# Reading a nanobody interface on a helix-turn-helix domain

The surface in question is a patch of helix and loop. Asp13, Cys14, Phe15, Glu21, Ser24, Ile25, Tyr54, Glu57 and Asn58 lie in helices, and Asn16, Asp18, Asn59 and Ile60 lie in loops. It mixes several acidic side chains with a few greasy ones. The target is a helix-turn-helix domain-containing protein from Clostridium paraputrificum, and the binder covering the patch is a nanobody. Residues are numbered sequentially along each chain.

Target sequence: MTQGEKLQKLIEDCFNGDRGECASILGISESTVSRIINGNNKPGRSVIAKIMNYCNENNIDFNKYLSF

Starting nanobody: QVQLVESGGGVVQTGDSLMLSCTVSGHTSGIKVMGWFRQTPRKQREFVAAIVLSDGVTIYGNSVKGRFTVSRDNAKNMVYLRMNSLKPEDTAVYFCAVRASLRYSLRQREYYYYWGQGTQVTVSS

In silico complex, binder last:
């Protein structure tokens, strides 16, 4: 799965498909979420850290949603 | 245990404003989100609003967005719902609720584990 596909999976699994809620809870812009999902951008270190922090705070294996 | 007490309900006219309060007491150290839901007879509880206590992020139900504002006072363990431009359709019992996790959508009532008794809001034509 690409990083965009993994972010879409996170939104489906944890935010009931709501990109806006995902962006708000992760503390990133909706436009950043869209660019990553569409493959226009790779997530930078800040976005990766925010996904990792969300997963860690919620006892989620972040390897489901991030590639290393 | 956690105790939730709503206050501020009442009877108002269409177009009026009202502010609800929710006081949280007891073992509060695990609470991350406070939410507001409402229920009319013969319907399931509808999501109204929620606030993440650590950073103040807010989420609103589509029917109230732009009219209602949720806010918090962490020092007092209180959450408020300011309701503006009230309509008869807002008539319901309003419940505050809490949850310990951001893992699932804040709109999903099944992830809130303590609930208040509810306060009646009635909006007359």
């Amino acid at each position: 799965m690409t990083q965009g596909e993994k972010l879409q999976k996170l939104i489906e699994d944890c935010f009931n498909g709501d990109r806006g809620e995902c962006a708000s809870i992760l503390g990133i812009s909706e436009s950043t979420v869209s660019r990553i999902i569409n493959g226009n951008n790779k997530p930078g270190r800040s976005v990766i850290a925010k996904i990792m922090n969300y997963c860690n705070e919620n006892n989620i294996d972040f390897n489901k949603y991030l590639s290393f | 245990q956690v105790q939730l007490v709503e206050s501020g309900g009442g009877v108002v006219q269409t177009g009026d404003s009202l502010m609800l309060s929710c006081t949280v007491s007891g073992h509060t150290s695990g609470i991350k989100v406070m939410g507001w839901f409402r229920q009319t007879p013969r319907k399931q509880r509808e999501f109204v609003a929620a606030i993440v206590l650590s950073d103040g992020v807010t989420i609103y139900g589509n029917s109230v967005k732009g009219r209602f504002t949720v806010s918090r006072d962490n020092a007092k363990n209180m959450v408020y719902l300011r309701m503006n431009s009230l309509k008869p359709e807002d008539t319901a019992v309003y419940f505050c609720a809490v949850r310990a996790s951001l893992r699932y959508s804040l709109r999903q009532r099944e992830y809130y584990y303590y609930w208040g008794q509810g306060t009646q809001v009635t909006v007359s034509s």

In the starting design, CDR3 does most of the work, with Val57 and Ile59 of CDR2 resting against Ser24 and Glu21 of the target. Every structure and every outcome here is computed; nothing has been measured. Each mutant is compared with the reference, the best design so far. A mutant with higher predicted affinity becomes the new reference; otherwise the reference stays.

1. Ser105, in CDR3, pairs backbone to backbone with the target's Cys14, lies against Phe15 and hydrogen-bonds to Glu21. What happens with asparagine in place of Ser105? Predicted affinity falls sharply. The model no longer places the mutant with confidence, so its contacts cannot be read. Asparagine is polar too, but larger, and the likely problem is a lack of room beside Cys14 and Phe15.

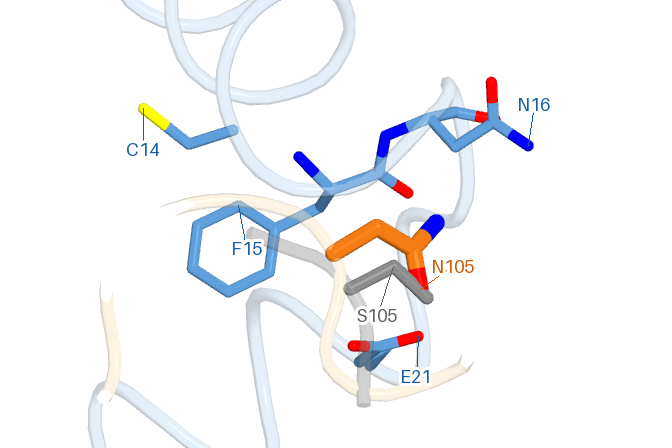
Asparagine in place of Ser105, with the old side chain gray, the new one orange and target residues Cys14, Phe15, Asn16 and Glu21 blue. The close-ups each come from a single predicted structure, whose polar contacts are dashed; the text goes by what most predictions agree on, which may be fewer bonds.

2. Arg103, also in CDR3, makes backbone hydrogen bonds to the target's Tyr54 and Asn58, while its side chain lies along Asn58 and Ile60. How does lysine in place of Arg103 compare? Predicted affinity rises, and the mutant becomes the reference. Lys103 keeps the contact with Asn58 and Ile60 and the backbone bond to Asn58, but not the one to Tyr54. The positive charge is preserved; the contacts themselves do not explain the gain.

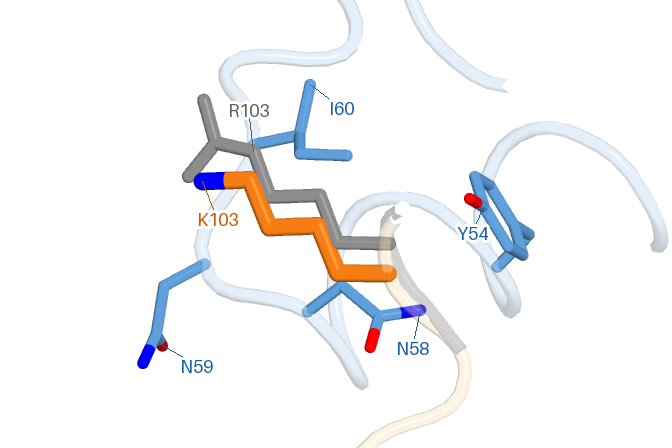
Lysine in place of Arg103, near target residues Tyr54, Asn58, Asn59 and Ile60.

3. Three mutations now arrive together: arginine in place of Lys32 in CDR1, methionine in place of Leu102 and histidine in place of Tyr104, both in CDR3. Lys32 only comes near the target's Glu57, Leu102 makes backbone hydrogen bonds to Tyr54 and Asn58, and Tyr104 makes one to Tyr54. Which way does the balance tip? Predicted affinity rises, and all three mutations are carried forward. Arg32 hydrogen-bonds to the backbone of Glu57 and to Asn58. Met102 lies against Ile25 and keeps its backbone bond to Tyr54, whereas His104 merely sits near Asp13 and Cys14. Elsewhere Gln108 gains contact with Asn16, while Ser101 and Lys103 lose hydrogen bonds to Asn58. The new greasy contact at Ile25 may contribute, but this mutant cannot show which mutation matters.

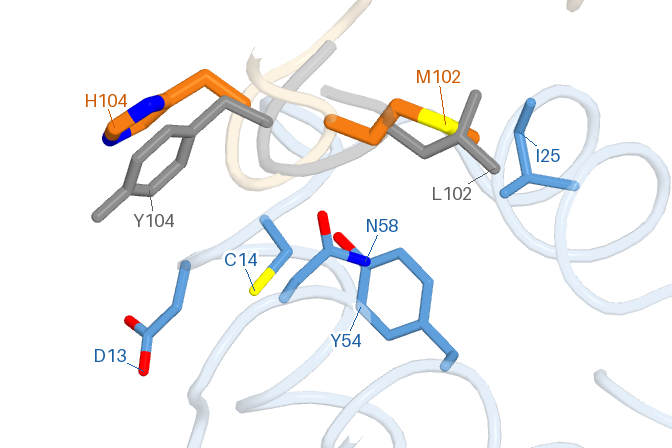
Methionine in place of Leu102 and histidine in place of Tyr104, near target residues Asp13, Cys14, Ile25, Tyr54 and Asn58.

4. Return to Ser105, with its ties to Cys14, Phe15 and Glu21. Could tyrosine in its place make use of a larger surface? Predicted affinity falls sharply. Tyr105 keeps the backbone pairing with Cys14, spreads over Phe15, Asn16, Asp18 and Glu21, and hydrogen-bonds to Asp18. The hydrogen bond to Glu21 is gone, however, as are Arg32's to Asn58, Met102's contact with Ile25 and Gln108's with Asn16. The bulky ring probably gains its own contacts at the expense of its neighbors'.

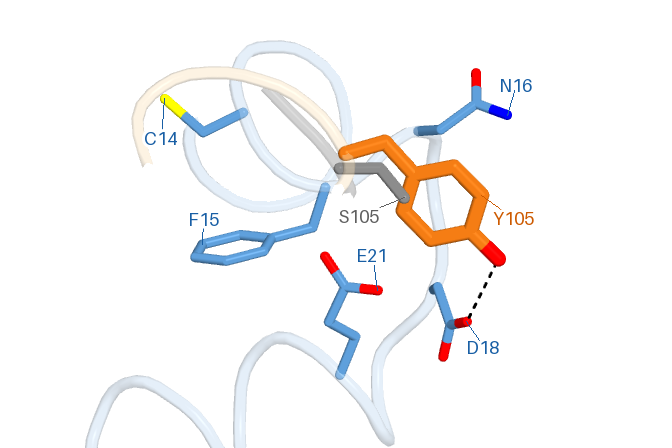
Tyrosine in place of Ser105, near target residues Cys14, Phe15, Asn16, Asp18 and Glu21.

5. Arg107, toward the end of CDR3, forms salt bridges with the target's Asp18 and Glu21. Is glutamine in place of Arg107, polar but uncharged, an adequate stand-in? Predicted affinity falls sharply, and the model finds no pose it trusts. The likely reason is charge: glutamine cannot form a salt bridge with either acid.

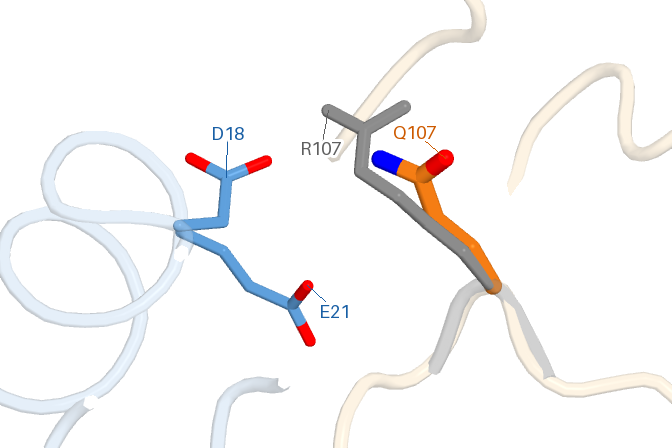
Glutamine in place of Arg107, laid onto the earlier design's pose, near target residues Asp18 and Glu21.

6. In CDR2, Val57 rests against the target's Ser24 and Ile25. What does serine in place of Val57 do? Predicted affinity falls sharply. Ser57 stays in the neighborhood of both residues but makes little real contact. Thr58 gains a backbone hydrogen bond to Ser24, and Gln108 loses Asn16. Serine is smaller and more polar than valine, so it probably offers Ile25 too little greasy surface.

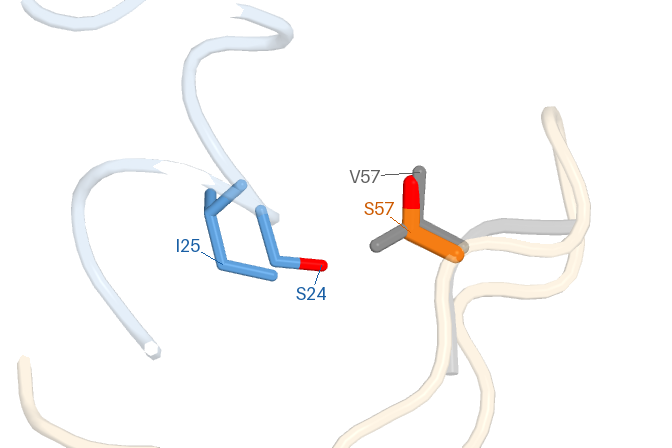
Serine in place of Val57, near target residues Ser24 and Ile25.

7. Consider a double mutant: tyrosine in place of Met102 and tyrosine in place of Ser105. Met102 touches Ile25 and bonds through its backbone to Tyr54; Ser105 holds Cys14, Phe15 and Glu21. Do the two rings together fare differently from one? Predicted affinity again falls sharply, this time without a dependable pose. Tyrosine at 105 is already costly alone, so bulk there is probably part of the trouble; what tyrosine does at 102 remains unknown.

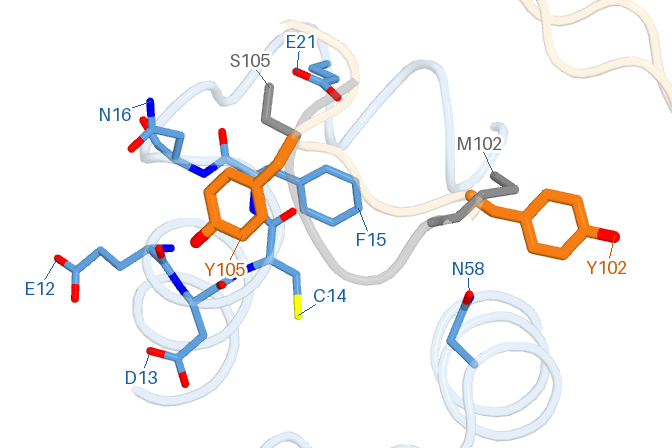
Tyrosine in place of both Met102 and Ser105, laid onto the earlier design's pose, near target residues Glu12, Asp13, Cys14, Phe15, Asn16, Glu21 and Asn58.

8. Now only one residue changes: leucine in place of Met102, which lies against Ile25 and makes a backbone hydrogen bond to Tyr54. Are two greasy side chains of similar size interchangeable here? Predicted affinity falls sharply, and the pose becomes unreliable. Both side chains are nonpolar, so polarity is not the answer; methionine's longer, unbranched shape may simply suit the spot better.

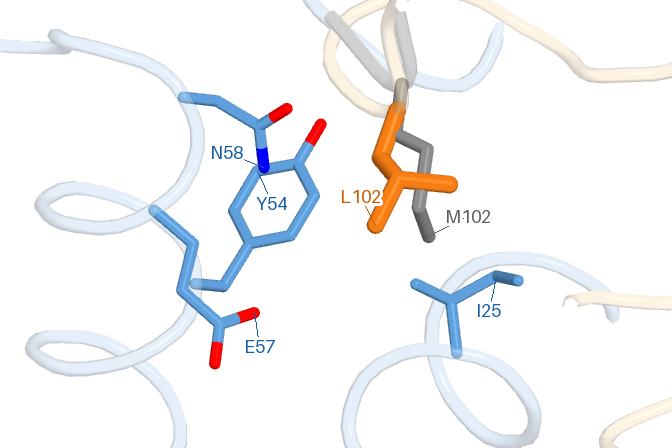
Leucine in place of Met102, laid onto the earlier design's pose, near target residues Ile25, Tyr54, Glu57 and Asn58.

9. His104 sits close to the target's Asp13 and Cys14 without a firm contact. Would phenylalanine in place of His104 find one? Predicted affinity falls sharply. Phe104 comes near Asp13, Cys14 and Tyr54, still without settling on any of them. Lys103 gains a backbone hydrogen bond to Asn58, but Gln108 loses Asn16. A large, nonpolar ring is probably a poor neighbor for the charged Asp13.

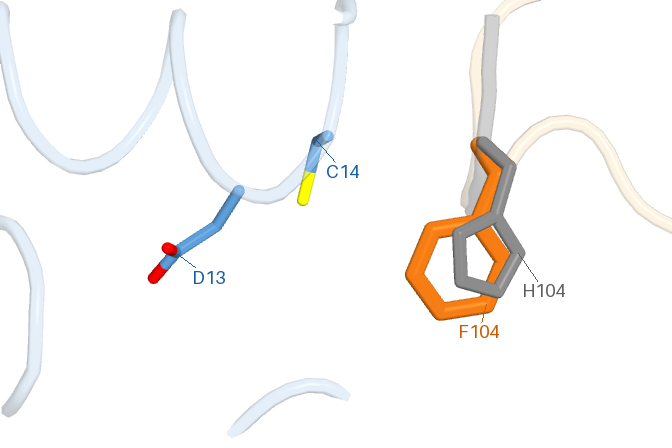
Phenylalanine in place of His104, near target residues Asp13 and Cys14.

10. Three valines come in at once, in place of Ile59, Ser105 and Leu106. Ile59 rests against Glu21 and Ile25, Ser105 contacts Cys14, Phe15 and Glu21, and Leu106 makes a backbone hydrogen bond to Glu21. How does the triple mutant do? Predicted affinity falls sharply, with no trustworthy pose. Valine at 105 cannot offer serine's side-chain hydrogen bonding, which may hurt, but the three effects cannot be separated.

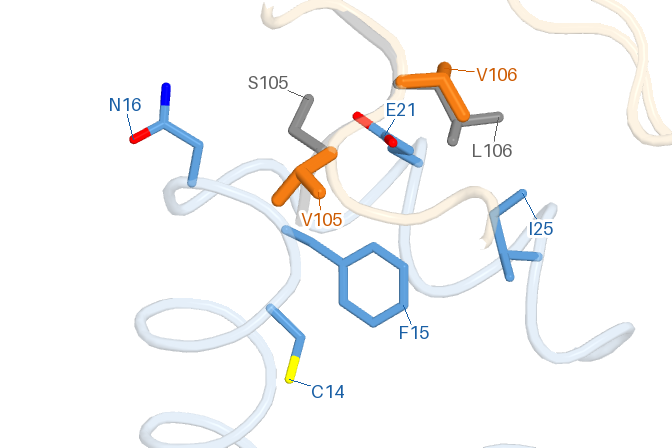
Valine in place of Ser105 and Leu106, laid onto the earlier design's pose, near target residues Cys14, Phe15, Asn16, Glu21 and Ile25.

11. Next, serine in place of Ala100, which has no steady target contact, comes with lysine in place of Arg107, which bridges Asp18 and Glu21. What does the pair do? Predicted affinity rises, and both mutations join the reference. Ser100 still touches nothing steadily, and Lys107 keeps the salt bridge to Asp18 but not the one to Glu21. Lysine preserves the positive charge, yet the contacts do not explain the gain, and credit cannot be divided between the two.

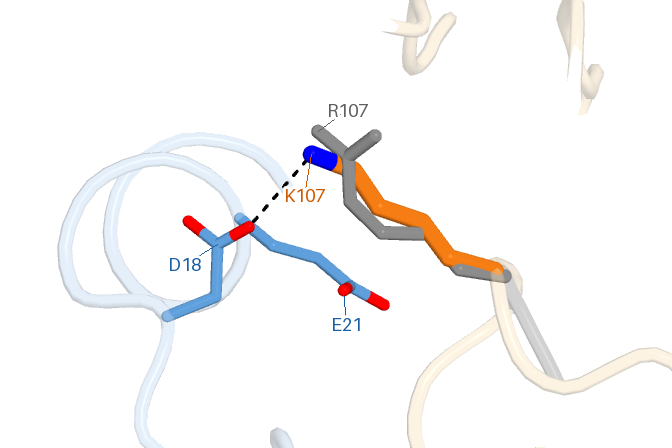
Lysine in place of Arg107, near target residues Asp18 and Glu21.

12. Position 104 again: what if tyrosine, the starting residue, returns in place of His104, which hovers near Asp13 and Cys14? Predicted affinity falls, though less steeply than with phenylalanine. Tyr104 approaches Asp13, Cys14 and Tyr54 without firm contact. Lys103 gains a backbone hydrogen bond to Asn58 and Leu106 gains contact with Ile25, but Arg32 loses its hydrogen bond to Asn58. As with phenylalanine, the larger ring probably fits less well than histidine.

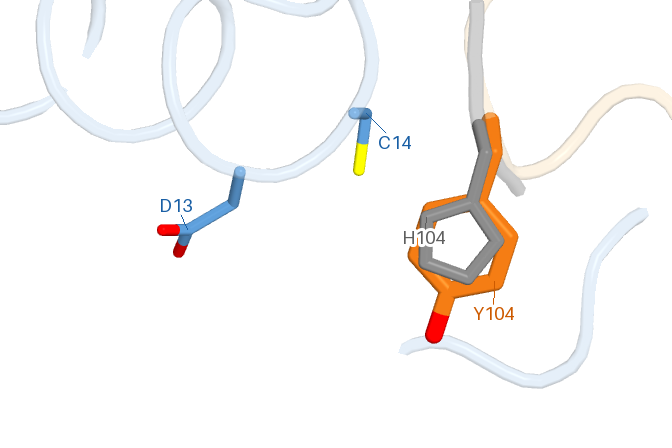
Tyrosine in place of His104, near target residues Asp13 and Cys14.

13. Suppose three positions revert together: leucine in place of Met102, tyrosine in place of His104 and arginine in place of Lys107. They give up Met102's contact with Ile25 and backbone bond to Tyr54, His104's closeness to Asp13 and Cys14, and Lys107's bridge to Asp18. Where does this lead? Predicted affinity falls sharply. New contacts do appear: Leu102 bonds through its backbone to Tyr54 and Asn58, Tyr104 pairs backbone to backbone with Cys14, and Arg107 bridges Asp18 and Glu21. Ser101 and Lys103 also gain hydrogen bonds to Asn58, and Leu106 gains Ile25. Against that, Arg32 loses Asn58, Ile59 loses Ile25 and Gln108 loses Asn16. The first two mutations are unfavorable singly, which probably accounts for much of the drop; the part played by Arg107 stays open.

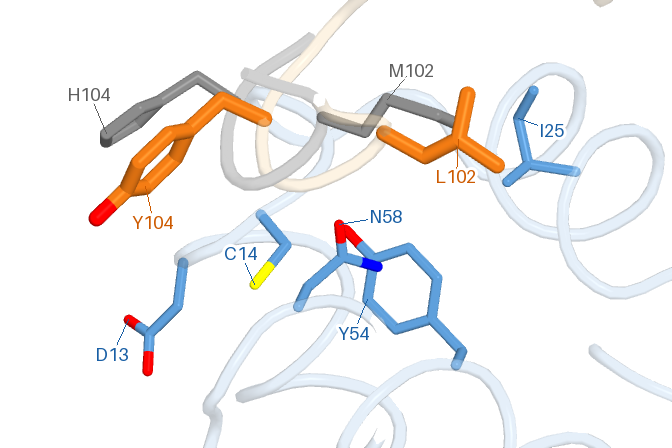
Leucine in place of Met102 and tyrosine in place of His104, near target residues Asp13, Cys14, Ile25, Tyr54 and Asn58.

14. Arg32, in CDR1, hydrogen-bonds to the target's Asn58. Can histidine in place of Arg32 do its job? Predicted affinity falls. His32 makes no steady contact; Met102 gains a backbone hydrogen bond to Asn58 but leaves Ile25, and Lys103 leaves Asn58. Histidine is shorter and mostly uncharged, so it probably cannot serve this acidic edge near Glu57 as well.

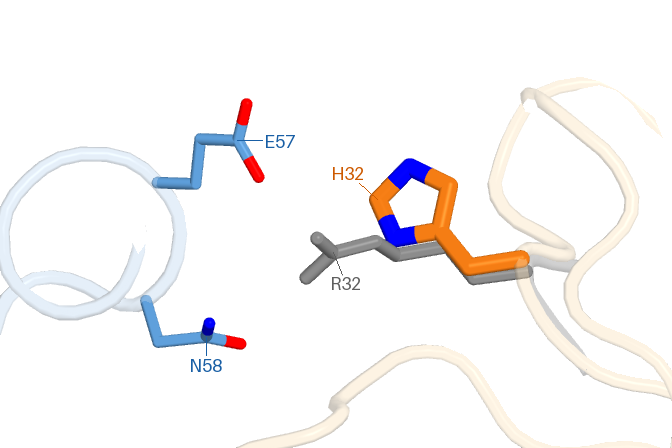
Histidine in place of Arg32, near target residues Glu57 and Asn58.

15. And lysine in place of Arg32, giving up the same hydrogen bond to Asn58? Predicted affinity stays about the same, and the reference is kept. Lys32 only comes near Glu57, while Met102 gains a backbone hydrogen bond to Asn58. A long, positively charged side chain seems to be what counts here, more than the particular hydrogen bond.

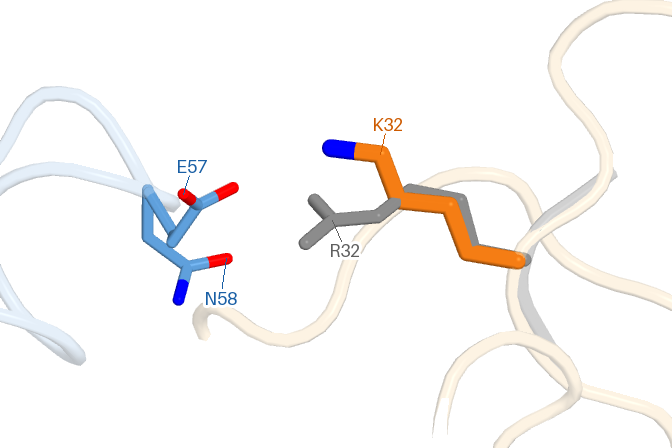
Lysine in place of Arg32, near target residues Glu57 and Asn58.

16. Another double mutant puts tryptophan in place of Ile59, which rests against Glu21 and Ile25, and leucine in place of Lys103, which lies along Asn58. What becomes of the interface? Predicted affinity falls sharply, and no pose can be relied on. Tryptophan is much bulkier than isoleucine, and leucine discards a positive charge; either could be responsible, and nothing here separates them.

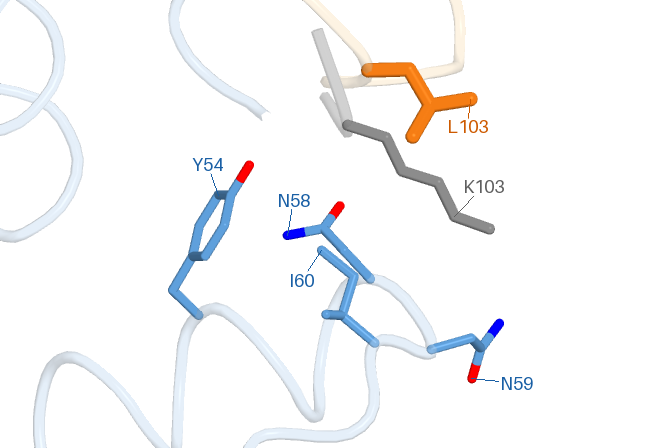
Leucine in place of Lys103, laid onto the earlier design's pose, near target residues Tyr54, Asn58, Asn59 and Ile60.

17. Lys107 holds a salt bridge with Asp18. Is histidine in place of Lys107 basic enough to replace it? Predicted affinity falls sharply, and the model loses confidence in the pose. Histidine is mostly neutral near physiological pH, so the result, like glutamine's, suggests that this position needs a dependable positive charge.

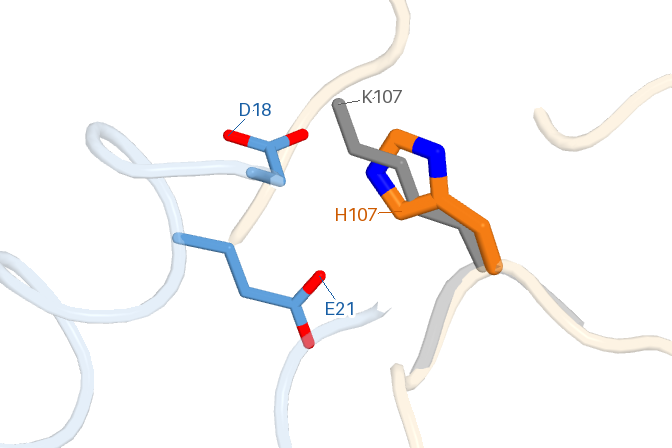
Histidine in place of Lys107, laid onto the earlier design's pose, near target residues Asp18 and Glu21.

18. Asp55, in CDR2, has no steady contact with the target. Does asparagine in place of Asp55 make any difference? Predicted affinity rises, and the mutation is adopted. Asn55 makes no steady contact either, so the contacts do not explain the gain. Losing a negative charge opposite an acidic target may help at a distance, but that is only a guess.

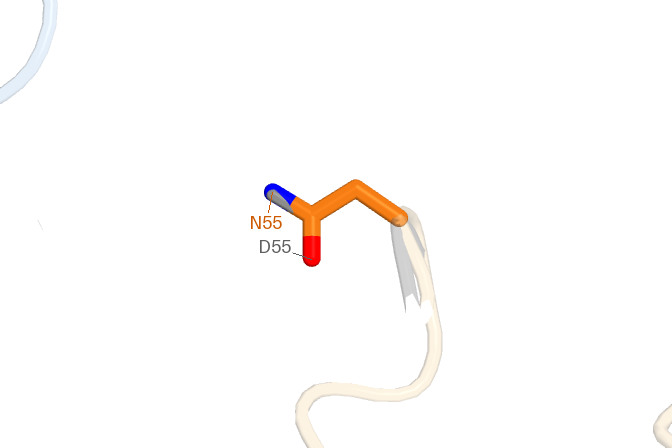
Asparagine in place of Asp55, with no target residue close enough to be drawn.

The last reference is the best design overall, with predicted affinity far above the start. It carries Arg32, Asn55, Ser100, Met102, Lys103, His104 and Lys107.

Final nanobody: QVQLVESGGGVVQTGDSLMLSCTVSGHTSGIRVMGWFRQTPRKQREFVAAIVLSNGVTIYGNSVKGRFTVSRDNAKNMVYLRMNSLKPEDTAVYFCAVRSSMKHSLKQREYYYYWGQGTQVTVSS

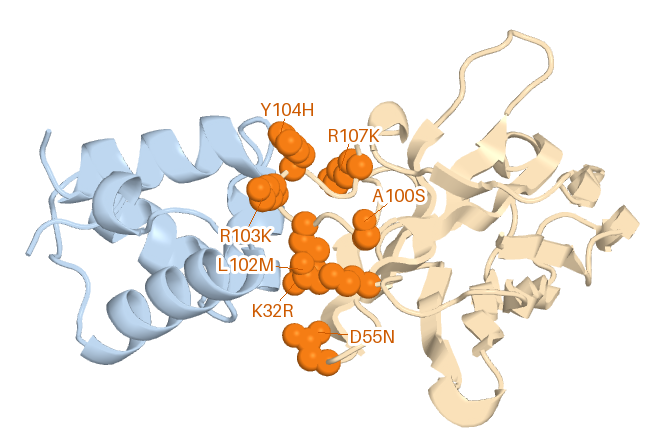
The whole final complex, with the target pale blue, the binder pale orange and the side chains that differ from the start shown as orange spheres.

What, then, does this target want from a binder? The predictions favor positive charge facing its acids. Position 107 needs lysine or arginine to reach Asp18; neutral glutamine and mostly neutral histidine both fail there. Position 32 accepts arginine or lysine about equally, but not histidine. At 103, lysine is preferred to arginine, and leucine is suspect, though it was tried only alongside another mutation.

Around Ile25, the predictions favor greasy side chains of the right shape: valine rather than serine at 57, and methionine rather than leucine at 102. Isoleucine at 59 and leucine at 106 look worth keeping, but they were changed only in company, so the evidence is weaker.

Position 105 wants a small serine, which reaches Cys14, Phe15 and Glu21 together. Asparagine and tyrosine each fail there alone, and valine fails in combination. At 104, histidine is favored over the larger rings of phenylalanine and tyrosine. Away from direct contact, asparagine is favored over aspartate at 55, while the value of serine at 100 is unresolved. Above all, avoid bulk at 105 and the loss of positive charge at 107, and do not judge a mutant by its number of contacts: several gain new ones and still fall in predicted affinity.